Side-chain swaps in an antibody against a MafI family immunity protein

The target is a MafI family immunity protein from Pseudomonadota: MSNFDVIESLFSELAIAAGSELSESERAEIQSFIDVGEYGVALETAVDIYAEEKKIPSAEVVTLIEKLALEMSMEPESVLRRFAA

The starting antibody Fv, with heavy chain (HC) and light chain (LC) each numbered sequentially, is: VH: DVQLQESGPSLVKPSQTLSLTCSVTGDSVSSGWWSWIRKFPGNRLEYMGYVNSDGKTKYNPSLKSRISITRDTSKNQYYLDLNSVTTEDTATYYCANYLLDYWGQGTLVTVSA VL: DIVLTQSPATLSVTPGNSVSLSCRASQSIRFFLHWYQQKSHESPRLLIKYGDSLESGIPSRFRGRGRGTRFRLSINSVETEDFGMYFCQQRVGKSRTFGGGTKLEIK

Modelled complex:
């Protein structure tokens, strides 16, 4: 599996794990960045939506964000720091 | 199923370089992020540093001038070099992945004259 | 950098009783606190991620809670296999640091 295939697979899992916690428009925004290969922006957008809407991510969502960050050579903590305090 | 195994000398003399190898099976060293941790006598754990999938490193500031973490992707191994050791570097050394959910068994290294 | 202070240093308990272990951070680490168990002659084992998320395969008698600077690990009805060292760990500071540990021992 290519690195891009792994990243897109993880984003598919994230969409399922996030479920109805994200609105249709929020999911579409994230997907629009995935579709153009802006995976880092897609991931940051997903985390920013959780933070801005004060949503509590499940352990599964956090785990998938960690895996996505590592696949993109980003420290998971840098991405997760975007969650509201 | 990821497995990590430390290897190297169990005794090192003061002022020498402590060199350890971590052999990884079940995952690729080139695509992962890999750590070294040590546990001192008295059960204190210290995170030493990591090497990421791009080959870039980040080290505990207390060790920065003495530590080097490298890898050989063709052997699926990564390494710890700790220079200028003293008896205070006596510890059990562990390799682990970045998220610290997979650990090696640990290897005791004694620094003694 | 961020200091994690664990208390008590040693906790003696009779199997079947419940215990609570404390970890305090020198500054807020929000939910970025992890708990590890280390039994004699074994490697550390991840129990709980991100303050309260139980790792797969860890018994439900383990529970984490806390946020900010104050965290606790609870063990309901301690079993004989639970004795050993417990460490908290954070990853948000300049260096990833561990607490000094709590030794859980049989009373």
């Amino acid at each position: 599996m290519s690195n891009f295939d792994v990243i897109e697979s993880l984003f598919s899992e994230l969409a399922i794990a996030a479920g109805s916690e994200l609105s249709e428009s929020e999911r579409a925004e994230i997907q629009s960045f995935i579709d153009v290969g802006e995976y880092g922006v897609a991931l940051e957008t997903a985390v920013d939506i959780y933070a801005e809407e004060k949503k509590i991510p499940s352990a599964e969502v956090v785990t998938l964000i960690e895996k996505l960050a590592l696949e993109m050579s980003m420290e998971p903590e840098s991405v997760l720091r975007r969650f509201a305090a | 199923d990821v497995q990590l195994q430390e290897s190297g000398p169990s005794l090192v003399k003061p002022s020498q370089t402590l060199s350890l190898t971590c052999s990884v099976t079940g995952d690729s060293v080139s695509s992962g992020w890999w750590s070294w941790i040590r546990k001192f006598p008295g059960n204190r754990l210290e995170y030493m540093g990591y090497v990421n999938s791009d080959g870039k490193t980040k080290y505990n500031p207390s060790l920065k001038s003495r530590i080097s973490i490298t890898r050989d992707t063709s052997k699926n191994q990564y390494y710890l070099d700790l220079n200028s050791v003293t008896t205070e570097d006596t510890a059990t050394y562990y390799c682990a992945n970045y998220l610290l959910d997979y650990w090696g068994q640990g290897t005791l290294v004694t620094v003694s004259a | 950098d961020i200091v994690l202070t664990q208390s008590p240093a040693t906790l003696s308990v009779t199997p079947g009783n419940s215990v609570s272990l404390s970890c305090r951070a020198s500054q807020s680490i929000r939910f970025f606190l992890h708990w590890y168990q280390q039994k004699s002659h074994e490697s550390p084992r991840l129990l709980i991620k991100y303050g309260d998320s139980l790792e797969s395969g860890i018994p439900s008698r383990f529970r984490g809670r806390g946020r900010g600077t104050r965290f606790r690990l609870s063990i309901n009805s301690v079993e004989t296999e639970d004795f050993g060292m417990y460490f908290c760990q954070q990853r948000v500071g300049k260096s990833r640091t561990f607490g000094g540990g709590t030794k859980l021992e049989i009373k």

All structures and outcomes here come from comparing computed models, not from measurement.

1. The first step is LC R30K/Y50D, and predicted binding worsens sharply. In the parent sequence, LC R30 hydrogen-bonds to the backbone of target R81 and F83, while LC Y50 lies against target V62 and L80 and hydrogen-bonds to E66. The variant cannot be placed reliably; aspartate may be repelled by target E66, although either swap could be responsible.

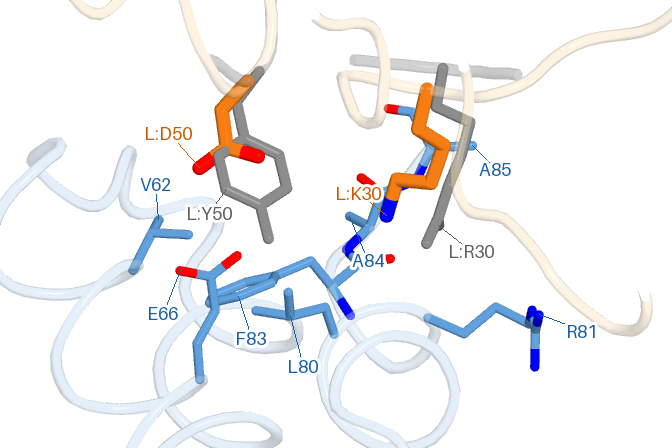
LC R30K/Y50D on the parent pose near target E66, R81 and F83, with old side chains gray, new ones orange and target residues blue. Here and below, any dashes link polar atoms that lie close in one sampled model; the text goes by what most predictions agree on, which may be fewer bonds.

2. HC W33F with LC K49I destabilizes the modelled complex. Phenylalanine still covers target L70, S73, M74 and E75, but lacks the ring NH that bonds to the L70 backbone. LC I49 cannot keep lysine's hydrogen bond to target T63, and HC D54 loses its bond to target S73. These polar losses probably add up.

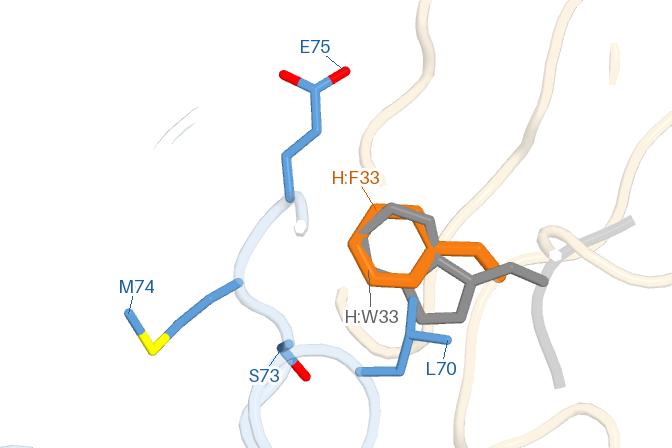
HC W33F beside target L70, S73, M74 and E75.

3. The LC F32W/Y50K variant loses much of its predicted affinity. Both original rings touch target L80, and their replacements yield no dependable pose. Lysine could in principle pair with target E66, but losing the tyrosine ring or enlarging LC 32 may outweigh that.

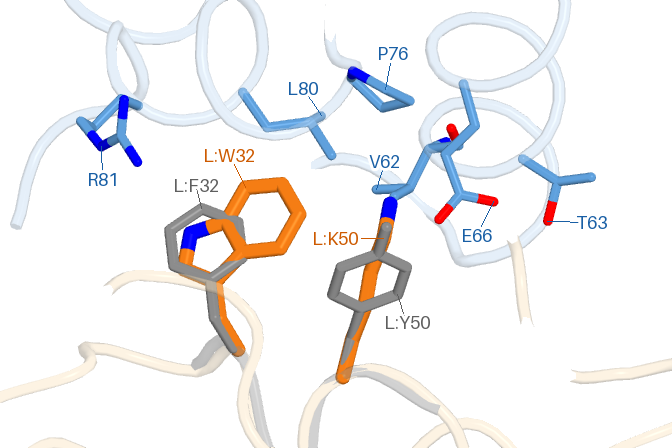
LC F32W/Y50K on the parent pose near target V62, E66 and L80.

4. With LC R30L, predicted binding is enhanced. This CDR-L1 position gives up its hydrogen bonds to the backbone of target R81 and F83 and settles against A84. A compact nonpolar side chain seems to suit this helix end better than a flexible, charged one. The swap joins the parent sequence.

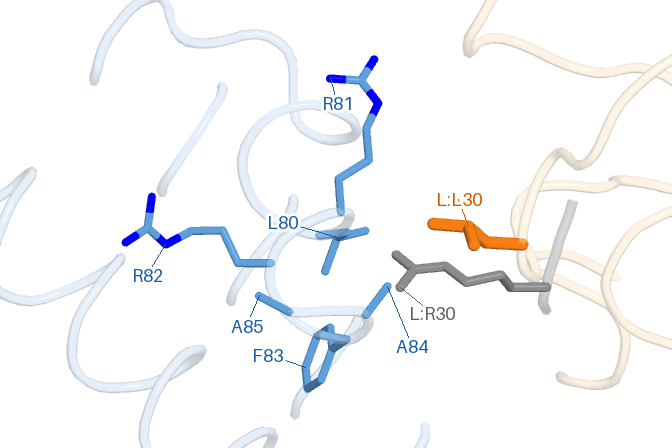
LC R30L beside target R81, F83 and A84.

5. Next comes HC Y98N with LC F31Y, and predicted binding worsens greatly. HC Y98, in CDR-H3, rests on target L70 and P76 and hydrogen-bonds to E77, whereas LC F31 has no consistent partner. Losing the HC ring is a plausible cause, but there is no trustworthy pose to confirm it.

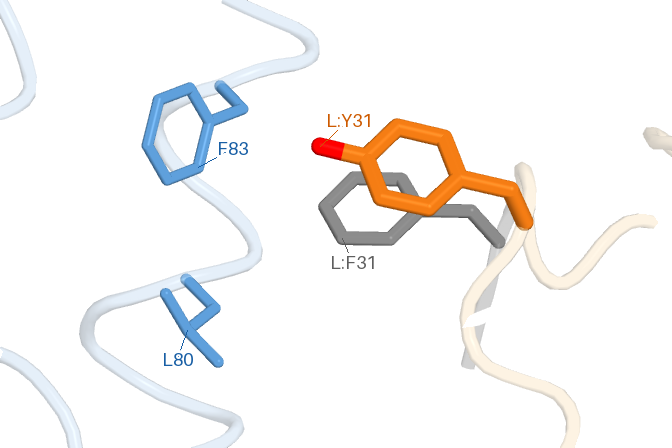
LC F31Y on the parent pose near target L80 and F83.

6. LC F31V/S53R destabilizes the computed complex. LC V31 only grazes target I56 and P57, while LC R53 meets target A59 more fully than serine does. These contacts do not explain the decline.

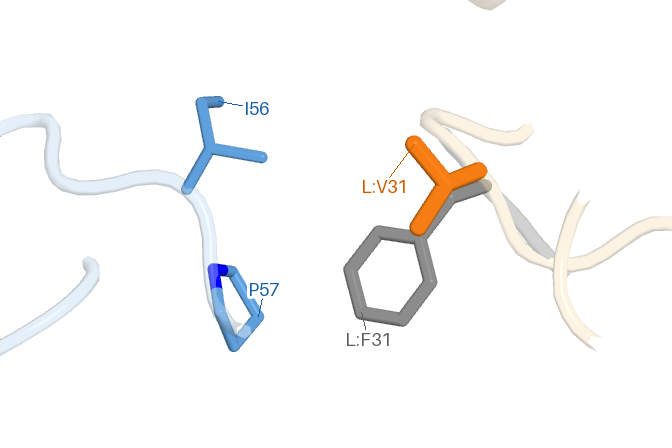
LC F31V near target I56 and P57, with the parent overlaid on the new pose.

7. The HC Y98R variant suffers a large loss of predicted affinity. Arginine looks like a natural partner for target E77, yet the model finds no convincing arrangement to replace tyrosine's contacts. An opposite charge alone is apparently not enough.

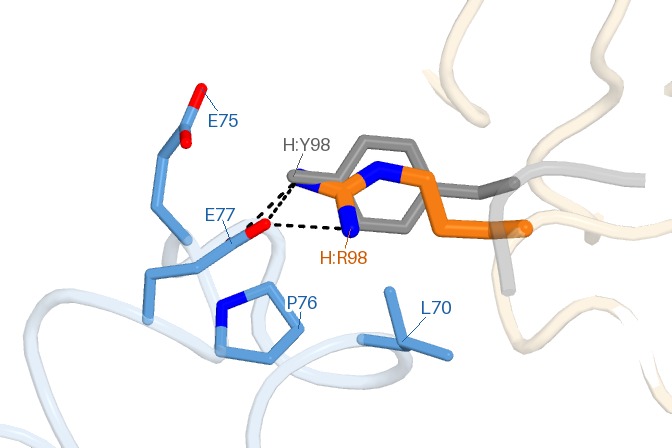
HC Y98R near target L70, P76 and E77.

8. In mutant HC N52S/Y98R, predicted binding is strongly diminished. HC R98 touches target L70 and forms a salt bridge with E77, but leaves P76, and neither residue at HC 52 engages steadily. LC F32 gains target V62, while LC Y50 and LC R91 lose packing against target E66 and E77, respectively. The bridge may come at its neighbours' expense.

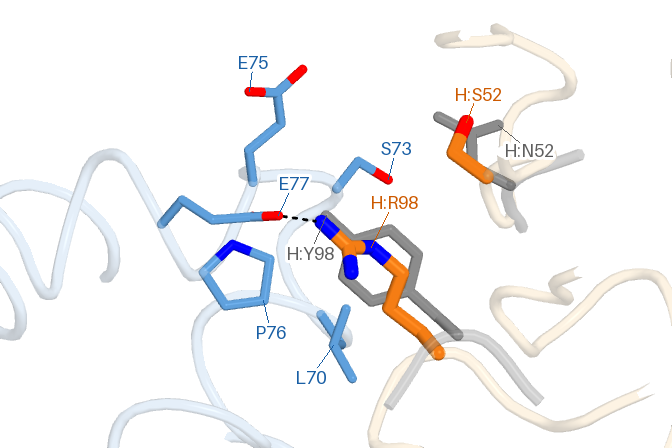
HC N52S/Y98R near target L70, S73 and E77.

9. This step pairs HC Y98R with LC R96L, and predicted binding improves. LC R96, in CDR-L3, gives up its own salt bridge to target E77, which HC R98 and HC K58 now engage. Leucine makes no lasting contact, yet it is the only difference from step 7, so it probably relieves crowding of positive charges. Both swaps are carried forward.

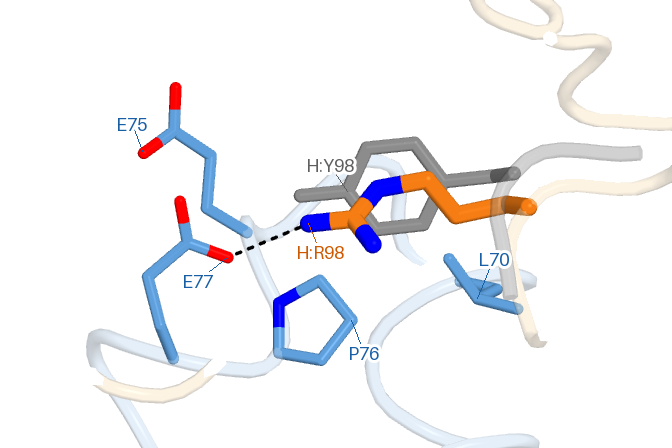
HC Y98R beside target L70, E75 and E77.

10. HC S53I with LC K94E stabilizes the modelled complex. In CDR-H2, serine only skims target L70 and S73, whereas the larger isoleucine leans on E71. LC 94 stays at the fringe of target R81 with either charge. The contacts point to isoleucine, though the swaps are not separated, and both enter the parent sequence.

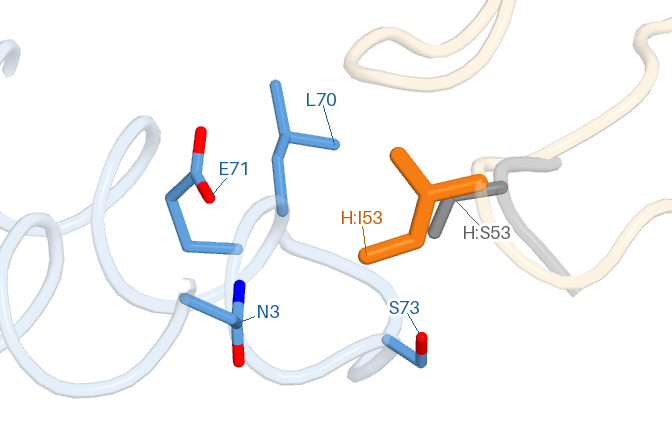
HC S53I beside target L70, E71 and S73.

11. The LC V92Y/E94K variant gains predicted affinity. LC Y92 keeps valine's contact with target L80 and its backbone hydrogen bond to R81, and adds packing against R81. The restored LC K94 remains peripheral. The broader ring may offset two losses, HC W33's contact with target P76 and HC K58's bridge to target E77. Both swaps are kept.

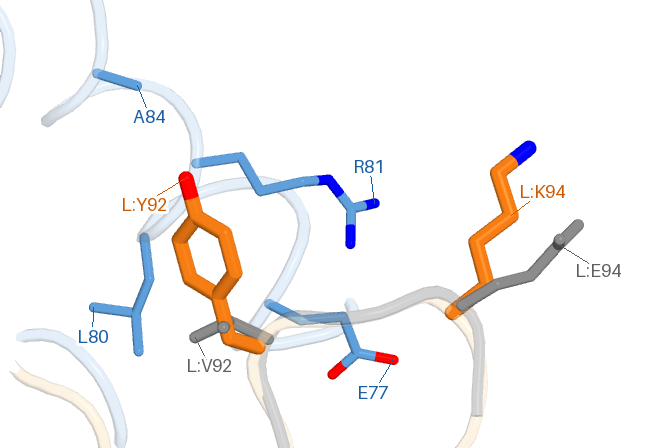
LC V92Y/E94K near target E77, L80 and R81.

12. With HC I53V/R98T, predicted binding is greatly diminished. Valine falls short of target E71, and threonine gives up both target L70 and the E77 salt bridge. Contacts regained elsewhere, including HC K58's bridge to target E77, apparently cannot make up for the two shorter side chains.

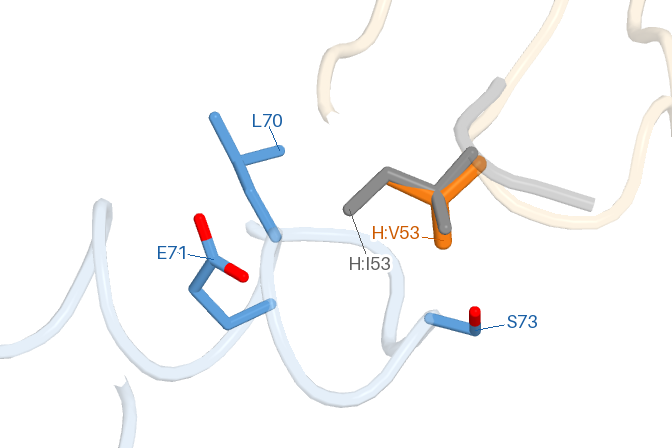
HC I53V near target L70, E71 and S73.

13. The swap here is LC Y92S, and predicted binding worsens. The backbone hydrogen bond to target R81 survives, but packing against L80 and R81 disappears. As a lone swap, this suggests that the side chain's bulk matters in its own right.

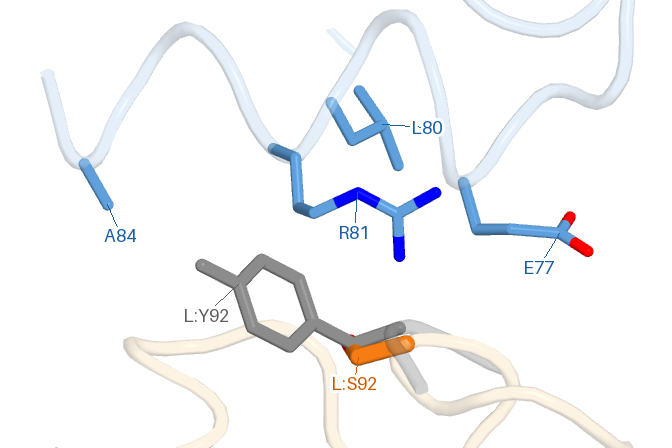
LC Y92S beside target L80 and R81.

14. LC L30F destabilizes the computed complex. Leucine fits against target F83 and A84, while phenylalanine merely brushes F83. Both are hydrophobic, so the preference is probably one of shape.

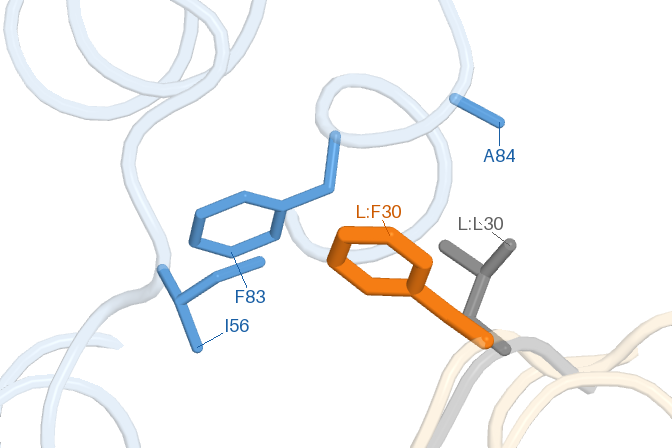
LC L30F near target F83 and A84.

15. The LC Y50W/Y92F variant roughly keeps its predicted affinity. LC W50 covers much the same helix face and hydrogen-bonds to target T63, though no longer to E66. LC F92 holds target R81 and trades L80 for A84. Gains and losses elsewhere appear to balance, and the parent sequence stays unchanged.

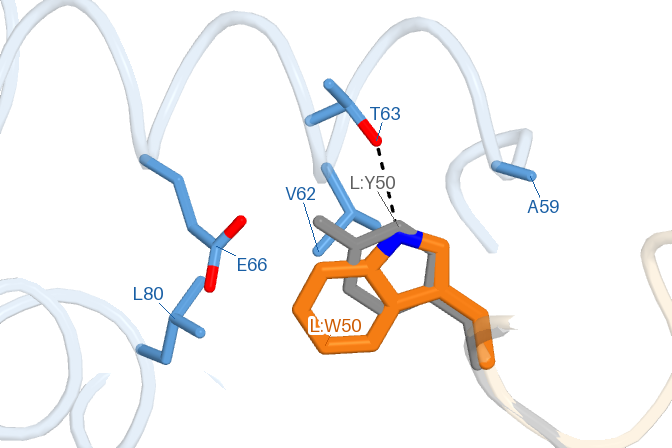
LC Y50W beside target A59, V62, T63, E66 and L80.

16. In mutant LC F31L/G93S, predicted binding is severely diminished. LC F31 by now rests against target P57 and V62, and leucine loses both. LC 93 stays marginal to target E77 and R81, but replacing glycine may strain CDR-L3, where LC Y92 loses target L80. Either swap could be the cause.

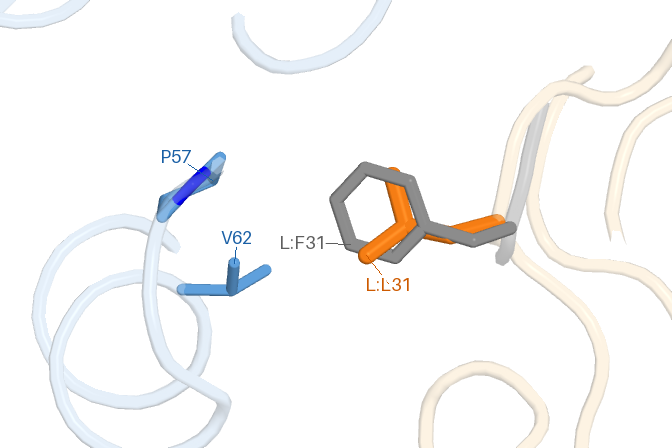
LC F31L near target P57 and V62.

The best design is the parent sequence from step 11, which carries HC S53I/Y98R and LC R30L/V92Y/R96L. It is predicted to bind far better than the start, with a confidently modelled interface.

Its sequence is: VH: DVQLQESGPSLVKPSQTLSLTCSVTGDSVSSGWWSWIRKFPGNRLEYMGYVNIDGKTKYNPSLKSRISITRDTSKNQYYLDLNSVTTEDTATYYCANRLLDYWGQGTLVTVSA VL: DIVLTQSPATLSVTPGNSVSLSCRASQSILFFLHWYQQKSHESPRLLIKYGDSLESGIPSRFRGRGRGTRFRLSINSVETEDFGMYFCQQRYGKSLTFGGGTKLEIK

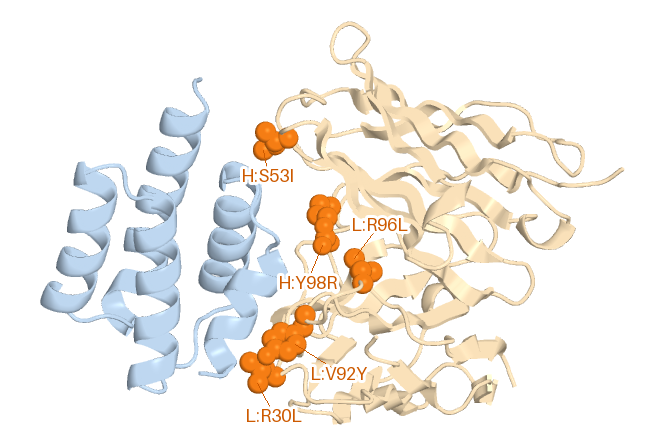
The final complex, with the target pale blue, the binder pale orange and side chains that differ from the start as orange spheres.

Against this target, the predictions favor aromatic LC residues over the helical surface around target V62 and L80. LC F31 and F32 sit there, alongside tyrosine or tryptophan at LC 50 and tyrosine or phenylalanine at LC 92, the alternatives having been tried only together. At LC 30, beside target F83 and A84, leucine does better than arginine or phenylalanine.

Around target L70 to E77, the models favor a hydrogen-bonding tryptophan at HC 33, probably isoleucine at HC 53, and arginine at HC 98 provided LC R96 gives way to leucine. HC Y50 and HC K58 hold target E75, HC D54 bonds to target S73, and HC L99 and LC R91 meet target E66, though none of these is varied. The predictions argue against crowding arginines around target E77 and against a small side chain at LC 92. With less certainty, because the swaps come in pairs, they also disfavor a charge at LC 50 and smaller residues at LC 31 or HC 98.